Reading the interface of a minibinder against a mycobacterial cyclase

The starting design is a 71-residue minibinder that lays its strands, their connecting loops and its second helix against a cyclase from Mycobacteriaceae. All structures here, and the effect of every mutation, come from computation rather than measurement.

Target sequence: MVLDGVVSDTRRSRTIAARQQTIWDVLADFGSLSSWVEGVDHSCVLNHGPDGGALGSTRRVQVGRNTLVERVIEFDPPTTLAYRIEGLPARLRKVTNRWTLRPADPVGAVTVVTLTSTIEIGGNPLARLAELVVGRAMAKRSNTMLAGLAQRLEDKHG

Starting binder sequence: MSEKEKKLKAIKERYPDYEGVMIEPDFFVLLNENGEVSMLLFKDGGEMIAFEIDDEEIKEKFRKAAEKKRQ

Backbone model:
Amino acid sequence: MVLDGVVSDTRRSRTIAARQQTIWDVLADFGSLSSWVEGVDHSCVLNHGPDGGALGSTRRVQVGRNTLVERVIEFDPPTTLAYRIEGLPARLRKVTNRWTLRPADPVGAVTVVTLTSTIEIGGNPLARLAELVVGRAMAKRSNTMLAGLAQRLEDKHG
Amino acid sequence: MSEKEKKLKAIKERYPDYEGVMIEPDFFVLLNENGEVSMLLFKDGGEMIAFEIDDEEIKEKFRKAAEKKRQ
């Protein structure tokens, strides 16, 4: 039986007029999410990684009535941060966010920031319709996060 | 109390202004106070998460599914 490919893969990018390391420092401050994303009511680090590093660290994120726990699964400074959203109902499989940073210009004054959100919903016919709803919610959240990141960097410099 | 009833009670406790309609054992549609489709909700055990639906065509498709399940 052939089942379930990757169901939704939402990618959003924004060019931010800041150096890659400056943007990285905001992302890597894992507990600070609520300080730069509208609609995040609270966030804090729950646990650090098992060897004191960032990999495996967790944060709690409160979004309205939803409480999320997010665990770092990829940490390649200053380029890639990825985390898995945990504690969700089992039908929501492999929910991840991956941030990637790349210079937009040769001198490194401007950075392309990409957020890729992935979710797999185990499926019947209505699951595909649910994928559209969840995918649009993830895309809206991704745009909000990218906008908050850009504004945080502008406010810090202004 | 059945598993369906337990889940609907738990959903009502967290979302008191909504009515839950079970589509599948772990997948629900929430109707607002006007009886209109508003959210999708996934739930198993003690975990649940809801997503707002902001597309009217998608709301209509879920409305039909919910109507069919309530019969």

The binder's strand residues F27, L40, F42 and F51 cover a hydrophobic patch that includes target L92 and the helical residues A130, V133 and V134. From the binder's second helix, I58 meets target L132 and V133, while K61 and F62 meet target L129. Binder I49 rests against target N66, L88 and P89. Around the edge, binder Y15 touches target R65, and the acidic E24, D26 and D55 pair with target R91 or R136. Each round mutates the incumbent, the best design so far, and is judged against it.

What happens to predicted binding if we go with D26->E? Very little; it is roughly unchanged. This binder loop residue lies against target R91 and forms a salt bridge with it, and glutamate does both despite its extra methylene. Binder E24 loses its own bridge to that arginine, while binder F62 gains contact with target A130. Either acid seems to serve, and the incumbent keeps D26.

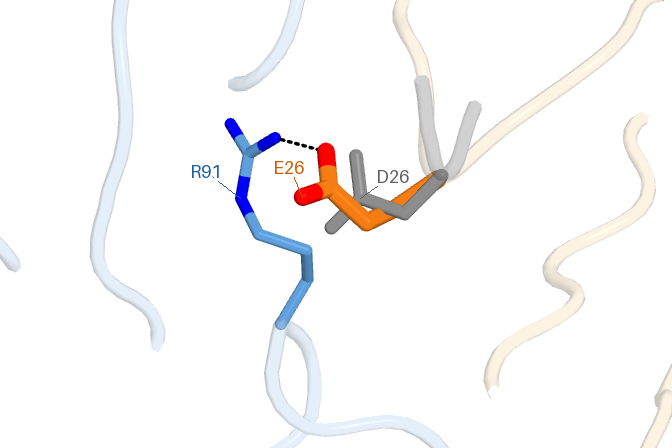
D26->E beside target R91, with the old side chain in gray, the new one in orange and the target in blue. Only one of the repeated predictions is pictured each time, with dashes for its possible hydrogen bonds; some don't hold up in repeat predictions, and the text doesn't count them.

Does D17->E render the binder less effective in the prediction? No, more effective. Aspartate in this binder loop has no steady partner, whereas glutamate forms a salt bridge with target R65, probably because it carries the same charge a little farther out. That may help in this setting, though other contacts change too, with binder E47 leaving target G87 and P89. The E17 variant becomes the incumbent.

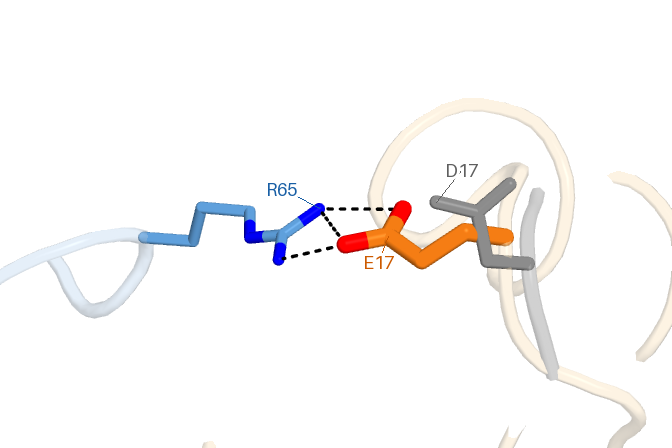
D17->E beside target R65.

Is F42->R expected to reduce binding to the target? Yes, sharply. From the binder's third strand, phenylalanine nestles among target P89, R91, L92 and V134. With arginine there, the binder can no longer be placed reliably. A likely reason is that a flat, nonpolar ring gives way to a positive charge in a mostly hydrophobic site that already has an arginine beside it. F42 stays.

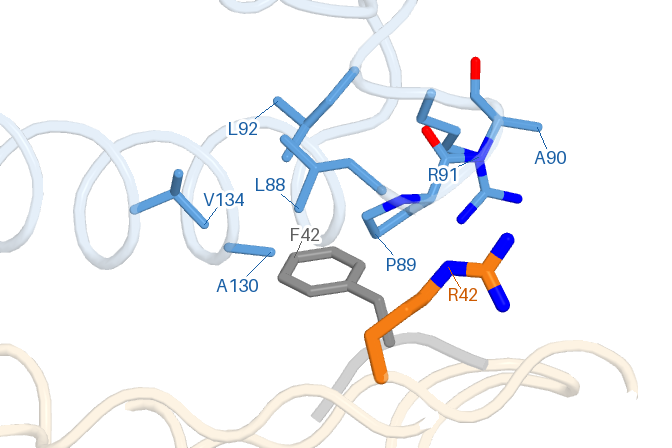
F42->R among target residues including P89, R91, L92 and V134.

Is the L40->G variant predicted to bind the target more strongly? No, it appears to bind more weakly. Leucine on the binder's third strand covers target A130 and V133, and glycine has no side chain to take its place. The binder shifts so that its M39 takes over those partners, while its F42 loses target P89 and R91. The substitute packing apparently falls short of the original, and L40 is retained.

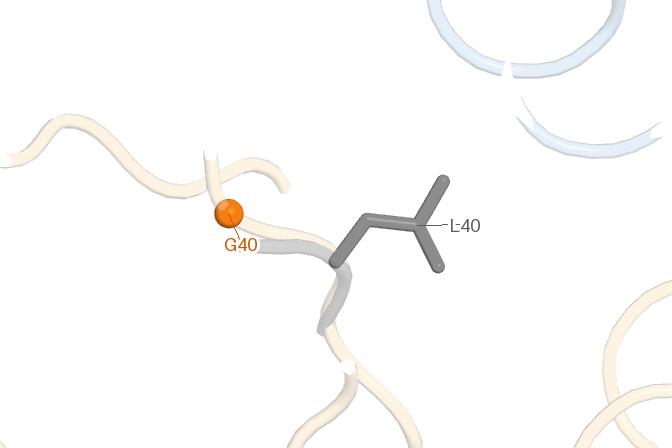
L40->G, with the old binder laid onto the new pose and no target residue near enough to draw.

What does I49->L do to modelled binding? It stays about the same. Isoleucine on the binder's fourth strand touches target N66, L88 and P89. Leucine keeps the first of these and exchanges the others for target L68. The side chains match in size but branch differently, and this surface seems to accept either shape. The incumbent keeps I49.

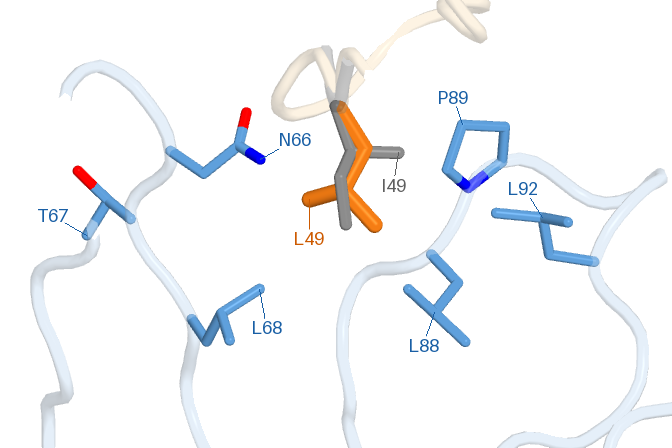
I49->L near target residues including N66, L68, L88 and P89.

Is L40->P predicted to make the binder less effective? Yes, far less. The leucine's contacts with target A130 and V133 vanish, and proline finds no lasting partner. Binder M39 again fills in as the pose moves, and binder F42 now loses target L92 as well as P89 and R91. Proline has a restricted backbone and no amide hydrogen for strand pairing, so it may distort the strand that also carries F42. The mutation is dropped.

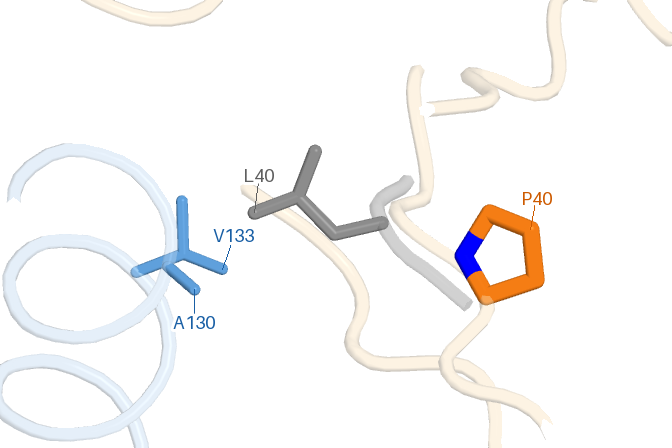
L40->P beside target A130 and V133.

Does F51->W reduce computed binding? Yes, by a wide margin. In the incumbent, this phenylalanine on the binder's fourth strand sits against V134 and A137 of the target helix. The tryptophan variant yields no dependable arrangement of the two proteins. Since both side chains are aromatic, the larger double ring may simply be a poor fit so close to the helix. F51 remains.

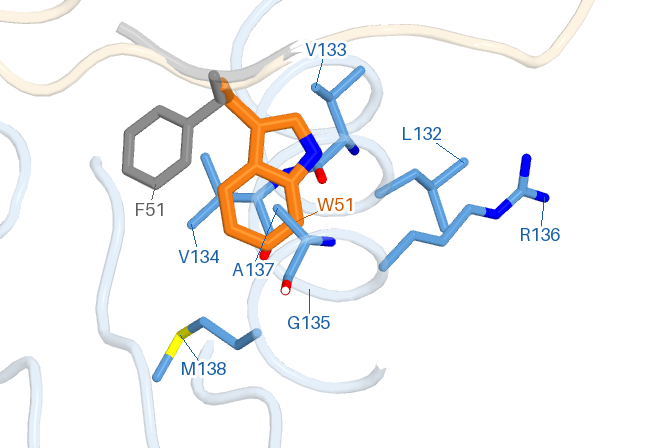
F51->W laid onto the earlier design's pose, near target residues including V133, V134 and A137.

Is the F27->M variant predicted to bind more strongly? Yes, it appears to. On the binder's second strand, phenylalanine touches target L126 and A130, while methionine keeps only A130. Its neighbors gain, however: binder I23 reaches target L126, and binder E24 meets target P125 and hydrogen bonds to the backbone of L126. A slimmer, flexible side chain may let this edge settle, outweighing the loss of binder D26's salt bridge to target R91 and binder I58's contact with target V133. M27 joins E17 in the incumbent.

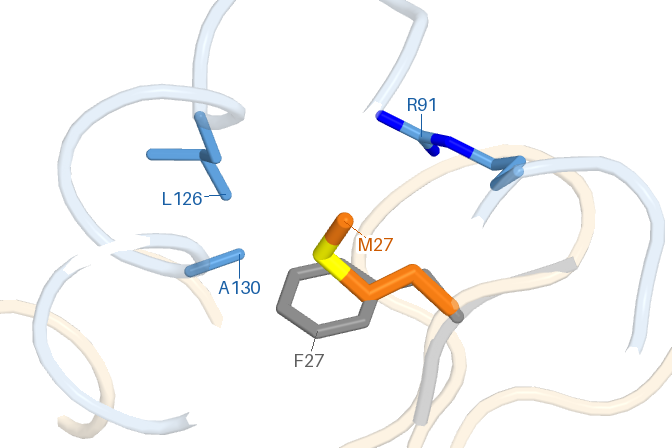
F27->M with target R91, L126 and A130.

What happens to predicted binding if L40->P is made with M27 in place? It gets much weaker. Proline again gives up the leucine's hold on target A130 and V133. In the displaced pose, binder M39 takes those partners and binder L41 reaches target L92, but binder E24 loses its links to target R91, P125 and the L126 backbone. Seeing the penalty in both backgrounds suggests that proline itself is unsuited to this strand position. The incumbent stands.

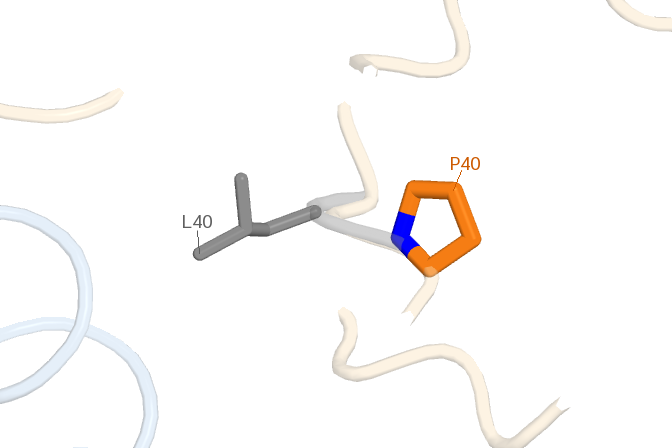
L40->P, with the old binder superimposed on the new pose and no target residue close enough to show.

Does the reversal E17->D leave the binder less effective in the prediction? No, about equally effective. The shorter loop residue loses the salt bridge to target R65, and binder R14 now brings a like charge near that arginine. Meanwhile, binder F62 and A65 gain contact with target L126, which may compensate. Glutamate's earlier advantage thus seems to depend on the rest of the design, and its salt bridge looks dispensable here. With no gain from reverting, E17 is carried on.

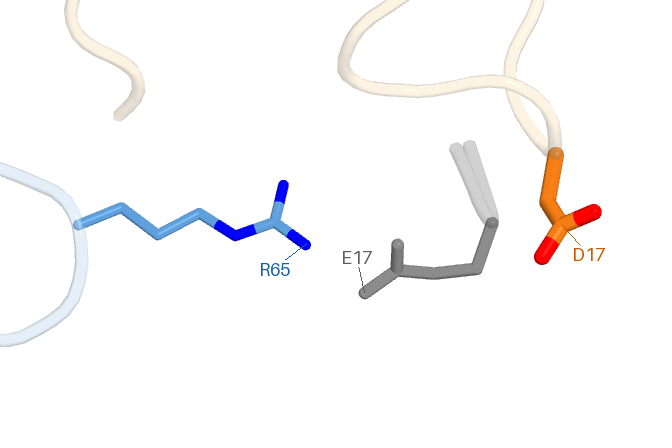
E17->D beside target R65.

Is F51->K expected to weaken binding? Yes, severely. The binder's phenylalanine now contacts target L92, V134 and A137, all nonpolar, and with lysine no trustworthy complex emerges. Burying a charged amine means stripping away its water, and these target side chains offer nothing to pair with it. Taken with the tryptophan result, this suggests that the site is selective for both shape and nonpolar character. F51 is kept.

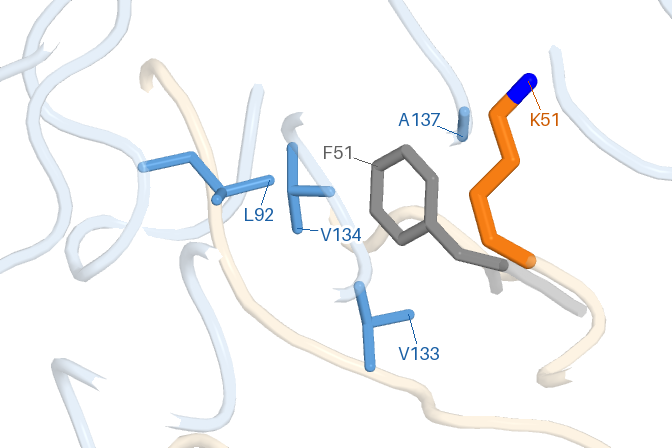
F51->K laid onto the earlier design's pose, with target L92, V133, V134 and A137.

Is the E47->Q variant predicted to bind more tightly? No, it appears comparable. Glutamate in this binder loop touches target G87, and glutamine touches both G87 and P89. Elsewhere, binder D26 regains its salt bridge with target R91, while binder P25 loses a backbone hydrogen bond to it. E47 has no salt bridge to give up, which may be why removing its charge matters so little. The incumbent is unchanged.

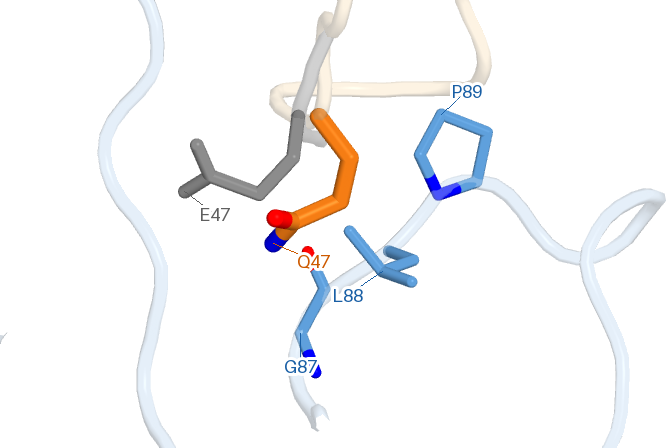
E47->Q beside target G87, L88 and P89.

What becomes of modelled binding with F62->R? It falls steeply. Phenylalanine on the binder's second helix lies against target L129 and V133, a turn apart on the target helix. The arginine variant has no convincing bound position, so its contacts cannot be read. A charged group is plausibly a poor replacement for a ring between two hydrophobic helix faces. F62 stays.

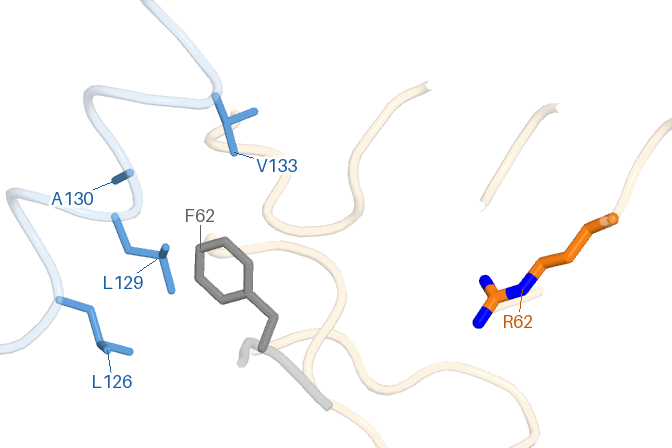
F62->R laid onto the earlier design's pose, with target L126, L129, A130 and V133.

Is A65->I predicted to render the binder less effective? No, more effective. Alanine, a turn beyond F62 on the binder's second helix, only grazes target L126, whereas isoleucine packs against it. The larger nonpolar side chain probably extends the hydrophobic seam between the helices. Polar contacts also rearrange: binder D26 replaces E24 in the salt bridge to target R91, and binder E24 loses its hydrogen bond to the backbone of target L126. The incumbent now carries E17, M27 and I65.

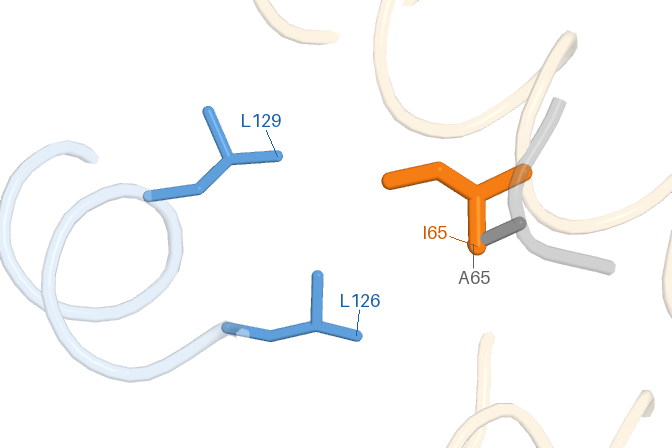
A65->I beside target L126 and L129.

Does F51->Q reduce predicted binding? Yes, greatly. Without the ring against target L92, V134 and A137, the binder's placement again becomes uncertain. Glutamine is neutral, so charge alone cannot account for the losses at this strand position. A bulkier aromatic, a cation and a polar amide all fare badly, which points to a need for something close to phenylalanine in both size and hydrophobicity. The incumbent keeps F51.

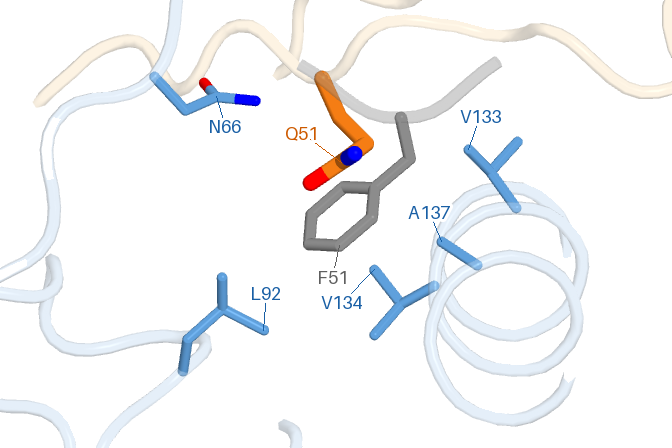
F51->Q with target N66, L92, V133, V134 and A137.

Is the E24->D variant expected to bind more strongly? No, it looks much the same. Glutamate on the binder's first strand rests against target N124 and L126. Aspartate instead hydrogen bonds to target N124 and forms a salt bridge with target R91. Target L126 also exchanges binder I65 for binder M27 as a partner. The polar gains and packing losses may roughly cancel, and E24 remains.

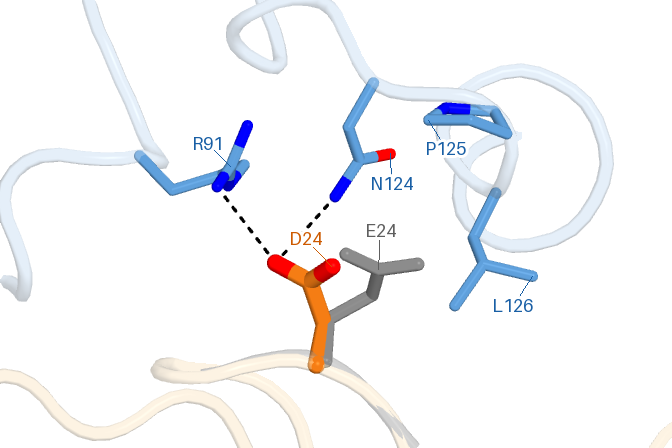
E24->D with target R91, N124, P125 and L126.

What happens to computed binding if we go with I49->V? Nothing really; it holds about level. Valine keeps the isoleucine's contacts with target N66 and P89 and adds target L88, while binder A50 gains a backbone hydrogen bond to target N66. The added contacts bring no clear benefit. As with leucine, this strand position seems tolerant of a similar aliphatic side chain, and I49 stays.

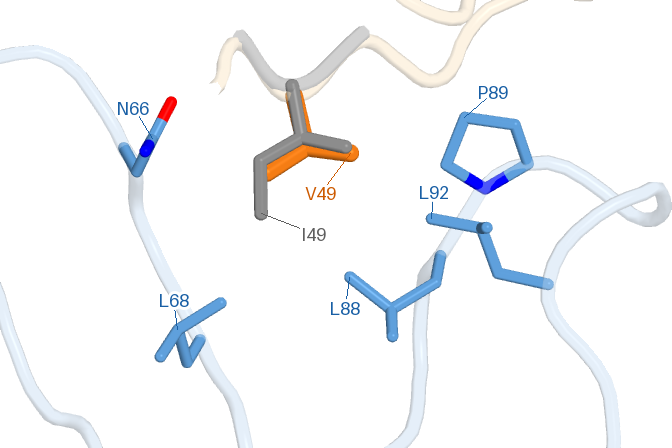
I49->V with target N66, L68, L88, P89 and L92.

The best design of the series is D17->E + F27->M + A65->I. It is predicted to bind far better than the starting design, and its interface is modelled with confidence.

Final binder sequence: MSEKEKKLKAIKERYPEYEGVMIEPDMFVLLNENGEVSMLLFKDGGEMIAFEIDDEEIKEKFRKIAEKKRQ

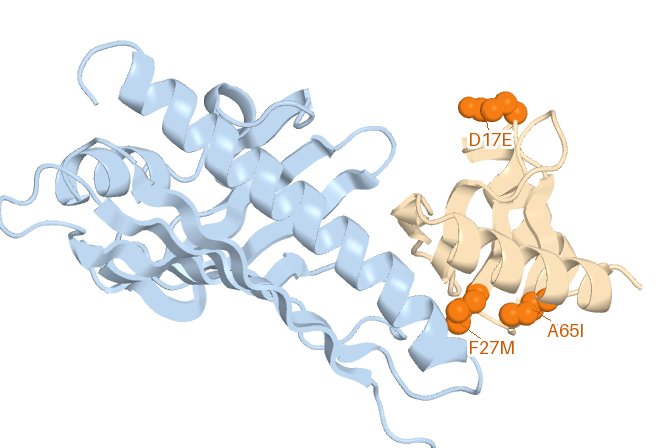
The whole final complex, with the target in pale blue, the binder in pale orange and the side chains that differ from the start as orange spheres.

Against this target, the predictions favor a closely fitted hydrophobic center, carried by binder positions 40, 42, 51 and 62. They prefer leucine at 40 over target A130 and V133, and phenylalanine at the others: 42 by target P89 and L92, 51 by target V134 and A137, and 62 by target L129 and V133. Near target L126, they favor flexible methionine over phenylalanine at binder position 27, and isoleucine over alanine at 65.

The rim is more forgiving. Binder positions 24 and 26 accept either acid near target R91, 47 accepts glutamate or glutamine, and 49 accepts isoleucine, leucine or valine. Glutamate at 17 reaches target R65, though its predicted benefit depends on context. What the predictions argue against is disturbing the center, whether with a positive charge at binder position 42, 51 or 62, a polar or oversized side chain at 51, or glycine or proline at 40.